# Reshaping a minibinder for a diamine N-acetyltransferase

The target is a diamine N-acetyltransferase from Cytophagales, or possibly one domain of it.

Target sequence: MSLLLHGTDIALRPATRQDRHPIFEWLAHSDLTPLMLGPPTFPENPAPTWVEFVHDYAASYFDDTAPLQGRCFVIERNGEAIGQINYNAIDPERRATELDIWLAHSRHAGKGYGPDAIQTLCTYLAETFGCRDVYLAPSRRNAGAVRAYAKAGFAETPEAPPWFVPDYPDTVVMVKRLLP

Starting binder: MTIEEVREAYEIIIEMPGEEIEEAFEELKKEVEEQKDTYTEEELKEIEFMLRRLLKIVKRYQLEKKR

Co-folded model of the target and the binder:
């Protein structure tokens, strides 16, 4: 039986090995890539090569062998893959993790699918792993993302987890506190 | 080290088992810093990117070790 997580307008399907390359392409080679990575806006954070991506998203992100080390999900709407969302390694002492999310194409943007996916995954993390806190670390240059995350229940925090490494000189660390 | 050698080292290090990466990262970081003035501005940006990615891996592995 597949583990399908139901949101309001989307579902999260656990990613498989077949999803790994499409998920990379959405990040590195889509119409959204220039808005998320690289020059002119983010010259300090270029899009990853395949080798770099594979290191960030190890094979275990695409099966059930190591769920505490991170896992990718495909965001689906009406059976169509519209993006991906993942959590990373779970800090057992803080009961905390980090999320990453990106859509497959700009036509899916601005329709509430990001916040829906975030809420859906956060519920799963709380119920399945007892996760208490979830972090995001966008650039302040991406005001739209910061505003969207605020609508999804994230708030700025001055304290980053000890495992945090900023991607941007102007990173804002945001946290969503998950309720039991 | 030339930039080509730094790239080569980076590619080797990112494929190492997690427990071996931290030491290799610190060695590469030290080597690059000792010869920082031999790199162009563009090369330094590329080196900074590679080191930042390795540091993220080191921090992630330290977190995984705590389990």
């Amino acid at each position: 039986m597949s583990l399908l997580l139901h949101g309001t307008d989307i579902a999260l399907r656990p990613a498989t090995r077949q999803d790994r390359h499409p998920i990379f392409e959405w990040l590195a080679h889509s119409d959204l890539t220039p808005l998320m990575l690289g020059p002119p806006t983010f010259p300090e954070n270029p899009a990853p090569t395949w080798v770099e991506f594979v290191h960030d998203y190890a094979a275990s992100y695409f099966d059930d062998t190591a769920p505490l080390q991170g896992r990718c999900f495909v965001i689906e709407r009406n059976g169509e893959a519209i993006g991906q969302i993942n959590y990373n390694a779970i800090d057992p002492e803080r009961r905390a993790t980090e999320l990453d999310i990106w859509l497959a194409h700009s036509r899916h943007a601005g329709k509430g699918y990001g916040p829906d996916a975030i809420q859906t995954l956060c519920t799963y993390l709380a119920e399945t792993f007892g996760c208490r806190d979830v972090y995001l670390a966008p650039s302040r240059r991406n005001a739209g993302a910061v505003r969207a995350y605020a609508k999804a229940g994230f708030a700025e925090t001055p304290e980053a987890p000890p495992w945090f490494v900023p991607d941007y000189p102007d990173t804002v660390v945001m946290v969503k506190r998950l309720l039991p | 080290m030339t930039i080509e050698e730094v790239r080569e080292a980076y590619e080797i290090i990112i494929e190492m088992p997690g427990e071996e990466i931290e030491e290799a990262f610190e060695e590469l970081k030290k080597e690059v810093e000792e010869q920082k003035d031999t790199y162009t501005e563009e090369e330094l940006k590329e080196i900074e990117f590679m080191l930042r990615r390795l540091l993220k891996i080191v921090k992630r592995y330290q977190l995984e070790k705590k389990r």

Every structure and binding outcome here comes from computation, and none has been measured.

## Step 1: I21T/R52Y

What do threonine in the binder's second helix and tyrosine in its third bring? The pair underperforms the starting design in silico, so the start remains the incumbent. Neither design can be placed reliably on the target, leaving no contacts to explain the difference.

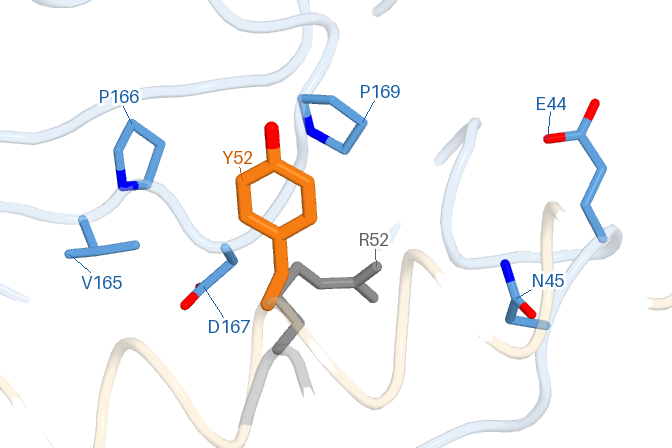
R52Y near target E44, N45, V165 and D167, with the old side chain gray, the new one orange and target residues blue. Each close-up shows one of several predicted models, with close polar atoms joined by dashes; the text follows the consensus of the predictions, so the two can differ.

## Step 2: R52L/R53N

What if two neighboring arginines in helix 3 become leucine and asparagine? Predicted binding is reduced, and both arginines stay. The binder's placement is still too uncertain to show why.

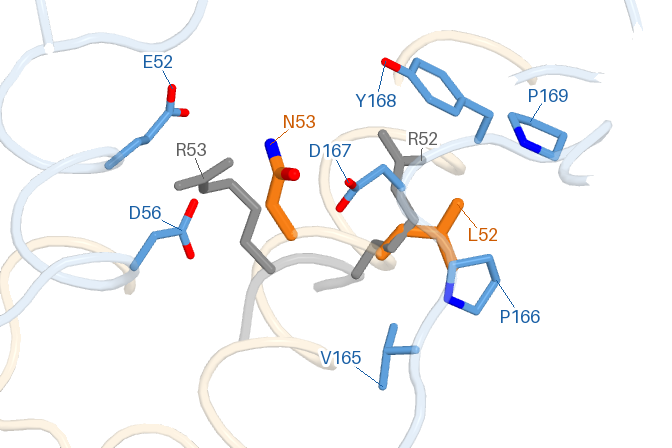
R52L/R53N with target E52, D56, V165 and D167.

## Step 3: F49R/K66M

How does helix 3 fare with arginine at 49 and methionine at 66? The result is a large predicted gain and a new incumbent.

The previously unplaced binder now settles on a definite site. Its R49 rests against target P46, and its M66 against target P92 and E93. Both side chains are long and flexible, which may help them fit around proline-containing loops, but neither can be credited alone.

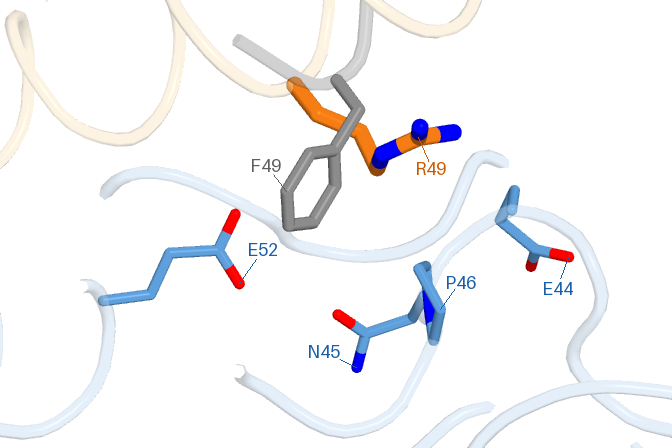
F49R with target E44, N45, P46 and E52.

## Step 4: K45A/R67Q

What follows from trading two positive charges for alanine and glutamine? This is predicted to boost binding, and both changes are kept.

Binder position 45 has no consistent partner before or after. At the binder's tip, R67 lay against target L68 and P92. Q67 does too, while adding hydrogen bonds to target Q69 and the backbone of L68 and I90. Its amide can both donate and accept, which plausibly suits exposed backbone, though the change is not tested alone. Binder R52 also gains a hydrogen bond to target N45.

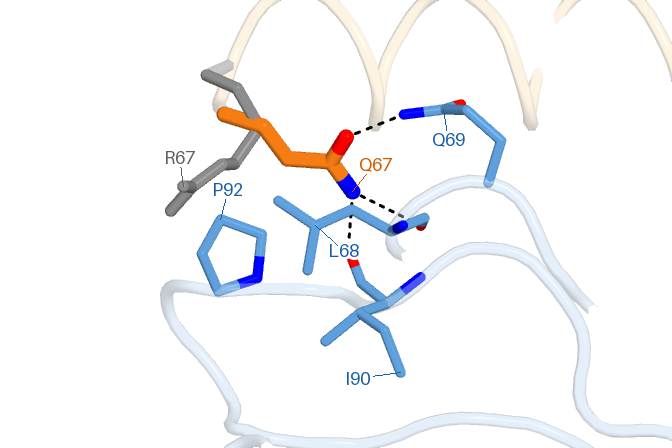
R67Q with target L68, Q69, I90 and P92.

## Step 5: R52W/Q67F

Can aromatic rings take over at binder positions 52 and 67? Predicted binding is sharply reduced, and the incumbent stands.

R52 had a hydrogen bond to target N45 and a salt bridge to D167, while Q67 bonded to the target's backbone. With tryptophan and phenylalanine, the binder no longer has a dependable position. Lost polar contacts or added bulk could be responsible.

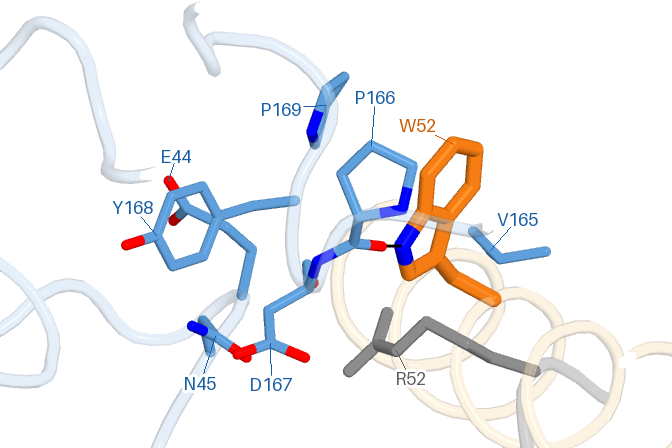
R52W with target E44, N45, V165 and D167.

## Step 6: L55Y/L63F

What happens when two helix 3 leucines grow into tyrosine and phenylalanine? The variant underperforms heavily in silico and is dropped.

The rings keep the leucines' target partners: V165 for position 55, and A89, D91 and W163 for position 63. Elsewhere, binder Y10 and I14 gain contacts, while binder E15 and R52 lose polar ones. The larger side chains may reseat the helix, but these contacts do not clearly explain so large a drop.

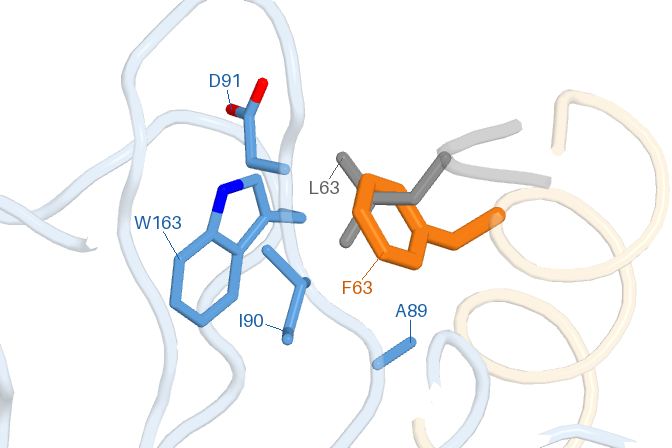
L63F with target A89, I90, D91 and W163.

## Step 7: M66Y/Q67Y

How do two tyrosines serve at the binder's tip? They bring a large predicted loss, so M66 and Q67 remain.

Y66 loses methionine's hold on target P92 and E93. Y67 still bonds to the backbone of target I90, but lacks glutamine's hydrogen bonds to L68 and Q69. The whole binder shifts, suggesting that this site accommodates the pair of rings poorly.

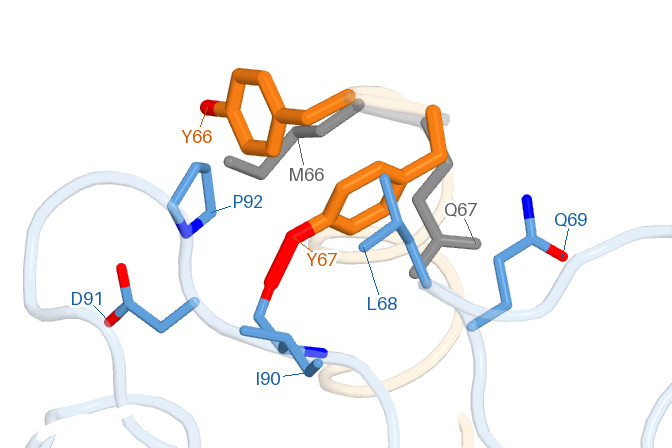
M66Y/Q67Y with target L68, Q69, I90 and P92, the old binder overlaid on the new pose.

## Step 8: E15N

Does a shorter, neutral side chain suit position 15 in helix 1? E15N is predicted to diminish binding and is not kept.

Glutamate made a hydrogen bond to target H55, which asparagine only grazes. Reach or charge probably matters here, and a new salt bridge from binder R49 to target E52 does not make up the difference.

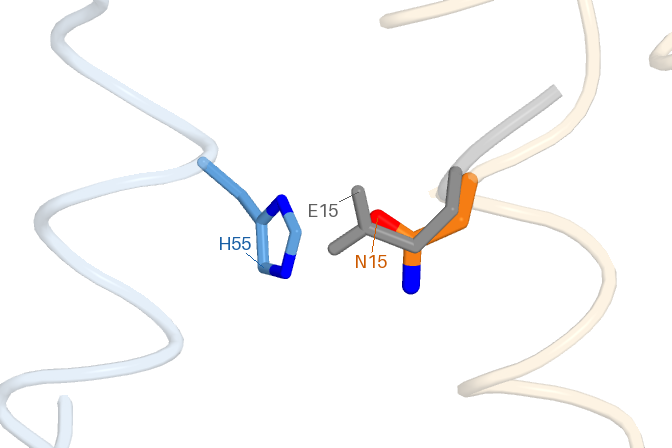
E15N with target H55.

## Step 9: R53Q/K59R

What about glutamine at 53 and arginine at 59, both in helix 3? Predicted binding falls steeply, leaving the incumbent in place.

R53 lay along target E52 and formed salt bridges with E52 and D56, whereas Q53 offers just a hydrogen bond to D56. R59 keeps lysine's contact with target W163 and adds a bond to the P162 backbone. Binder Q67 loses its bond to target Q69. Reduced contact at 53 is a possible cause, though the changes cannot be separated.

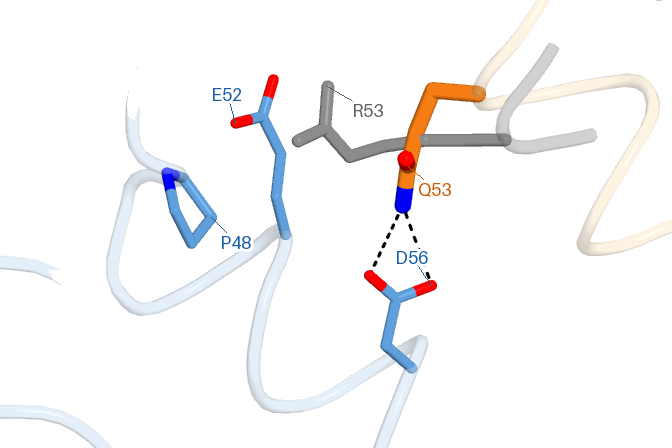
R53Q with target P48, E52 and D56.

## Step 10: R53F

How does phenylalanine do at that same position? R53F outperforms the incumbent in silico and replaces it.

The ring lies against target E52 and D56 without arginine's salt bridges. Binder Y10 gains a hydrogen bond to target E52, and the backbone of binder I14 gains one to target H55, while binder R52 gives up its polar links to target N45 and D167. Covering this surface may matter more than matching its charge, which would also fit the predicted losses in pairs carrying the smaller asparagine or glutamine.

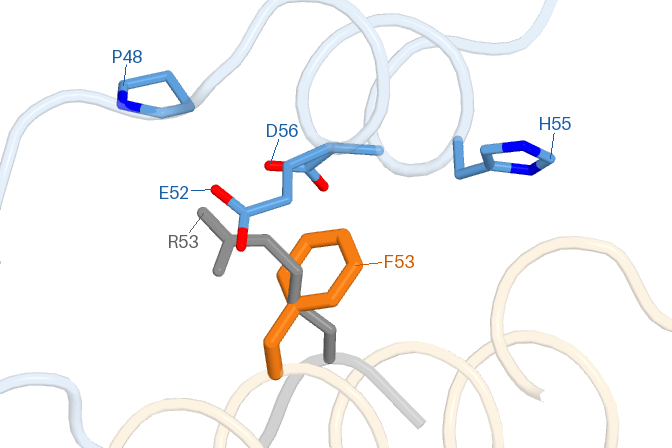
R53F with target P48, E52, H55 and D56.

## Step 11: I14L/K59Y

What comes of leucine at 14 in helix 1 and tyrosine at 59 in helix 3? The answer is a predicted loss, and neither is retained.

L14 keeps the backbone hydrogen bond to target H55, but leans on H55 where isoleucine leaned on V51. Y59 spreads across target P162, W163 and V165, where lysine met only W163, and binder K56 loses touch with V165. The broader contact may come at a neighbor's expense, or the loss of target V51 may matter more.

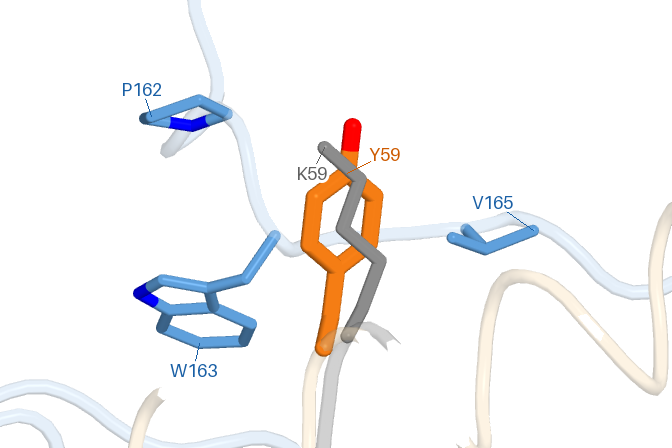
K59Y with target P162, W163 and V165.

## Step 12: I57L/E64S

Do leucine at 57 and serine at 64 make a difference at the interface's edge? Predicted binding is improved, and this becomes the incumbent.

In helix 3, I57 brushed target H55 and D56, while L57 brushes only H55. S64 has less contact with target Q69 than glutamate had. Binder E15 now nestles against target H55, but the contacts offer no clear explanation for the gain.

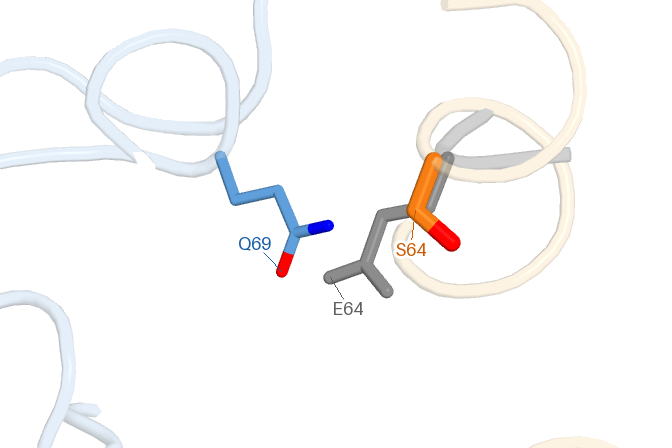
E64S with target Q69.

## Step 13: L55R/L57E

What if two helix 3 leucines become arginine and glutamate? This is predicted to diminish binding greatly, and the leucines stay.

L55 sat against target V165, and L57 skimmed target H55. The charged variant has no reliable placement. Arginine may be a poor partner for nonpolar valine, or the charges may disturb the binder's own helix packing.

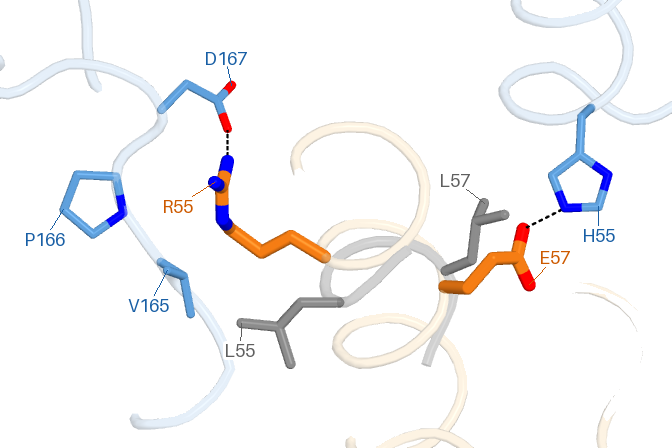
L55R/L57E with target H55, V165, P166 and D167.

## Step 14: I21W/E46L

Can tryptophan and leucine bring two outlying binder positions into play? Predicted binding is essentially unchanged, so the incumbent holds.

Neither original residue engaged the target consistently. W21 now just reaches target H55, and L46 skirts target P43, E44 and P46. Binder R49 gains a hydrogen bond to the target's backbone, while binder I14, E15 and M66 lose contacts, so the effects may cancel.

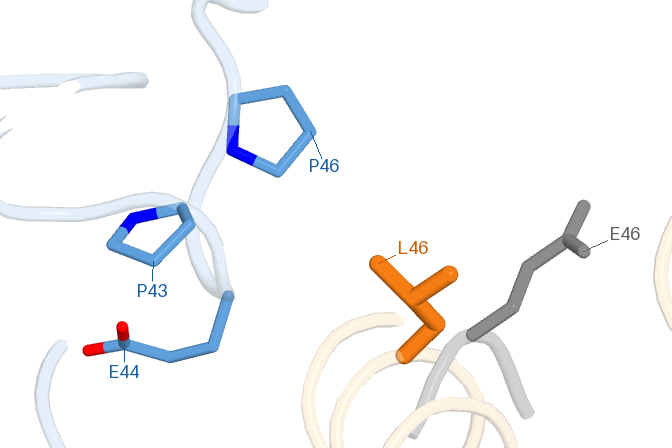
E46L with target P43, E44 and P46.

## Step 15: R52Y

How does tyrosine at binder position 52 fare by itself? R52Y underperforms in silico, and arginine remains.

R52 donated a hydrogen bond to the backbone of target E44, whereas Y52 rests on target P169. A long, flexible donor seems to suit this spot, consistent with the predicted losses in every earlier pair that replaced it.

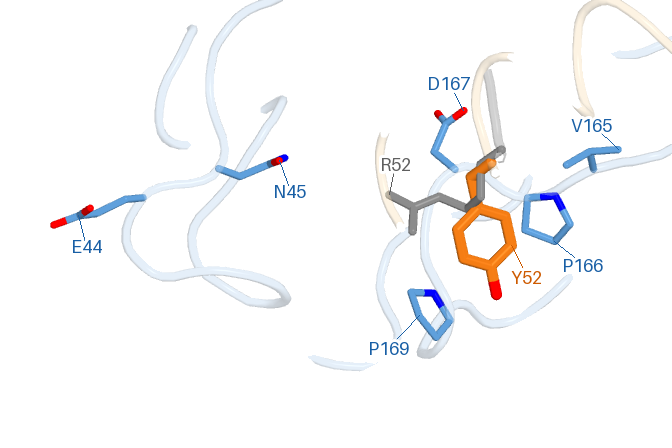
R52Y with target E44, N45, D167 and P169.

## The resulting design

The best design comes from step 12 and carries K45A/F49R/R53F/I57L/E64S/K66M/R67Q. It far outperforms the start in silico, with a confidently modeled interface.

Final binder: MTIEEVREAYEIIIEMPGEEIEEAFEELKKEVEEQKDTYTEEELAEIERMLRFLLKLVKRYQLSKMQ

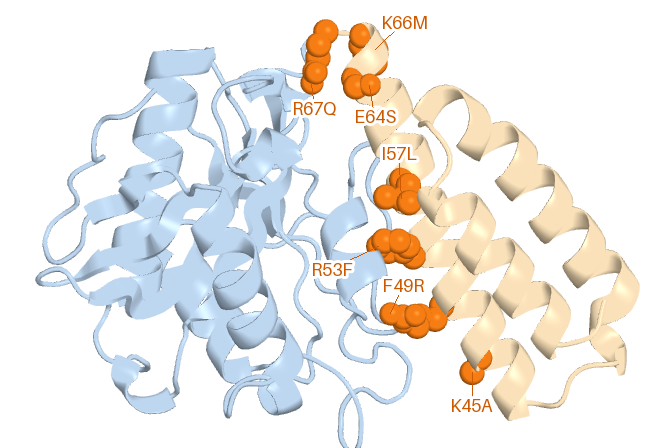
The whole complex, with the target pale blue, the binder pale orange and side chains that differ from the start as orange spheres.

## What this target wants

The predictions favor an interface carried by helix 3. Its nonpolar anchors are F53 across target E52 and D56, L55 on target V165, L63 against target A89, D91 and W163, and M66 on target P92 and E93.

Long basic side chains surround them. Binder R49 pairs with target E52, binder K56 and R60 with target D56, binder R52 reaches the backbone of target E44, and binder K59 lies along target W163 and V165. At the tip, the predictions favor glutamine at 67 for bonding to the backbone of target L68 and I90. Helix 1 adds Y10 against target E52, I14 against target V51, and E15 beside target H55.

The predictions disfavor replacing binder R52 or shortening E15 to asparagine. Judging from paired changes, they also disfavor aromatic rings at binder positions 55, 59, 63, 66 and 67, and charges at 55 and 57. Position 53 is the only place tested where adding a ring brings a predicted gain.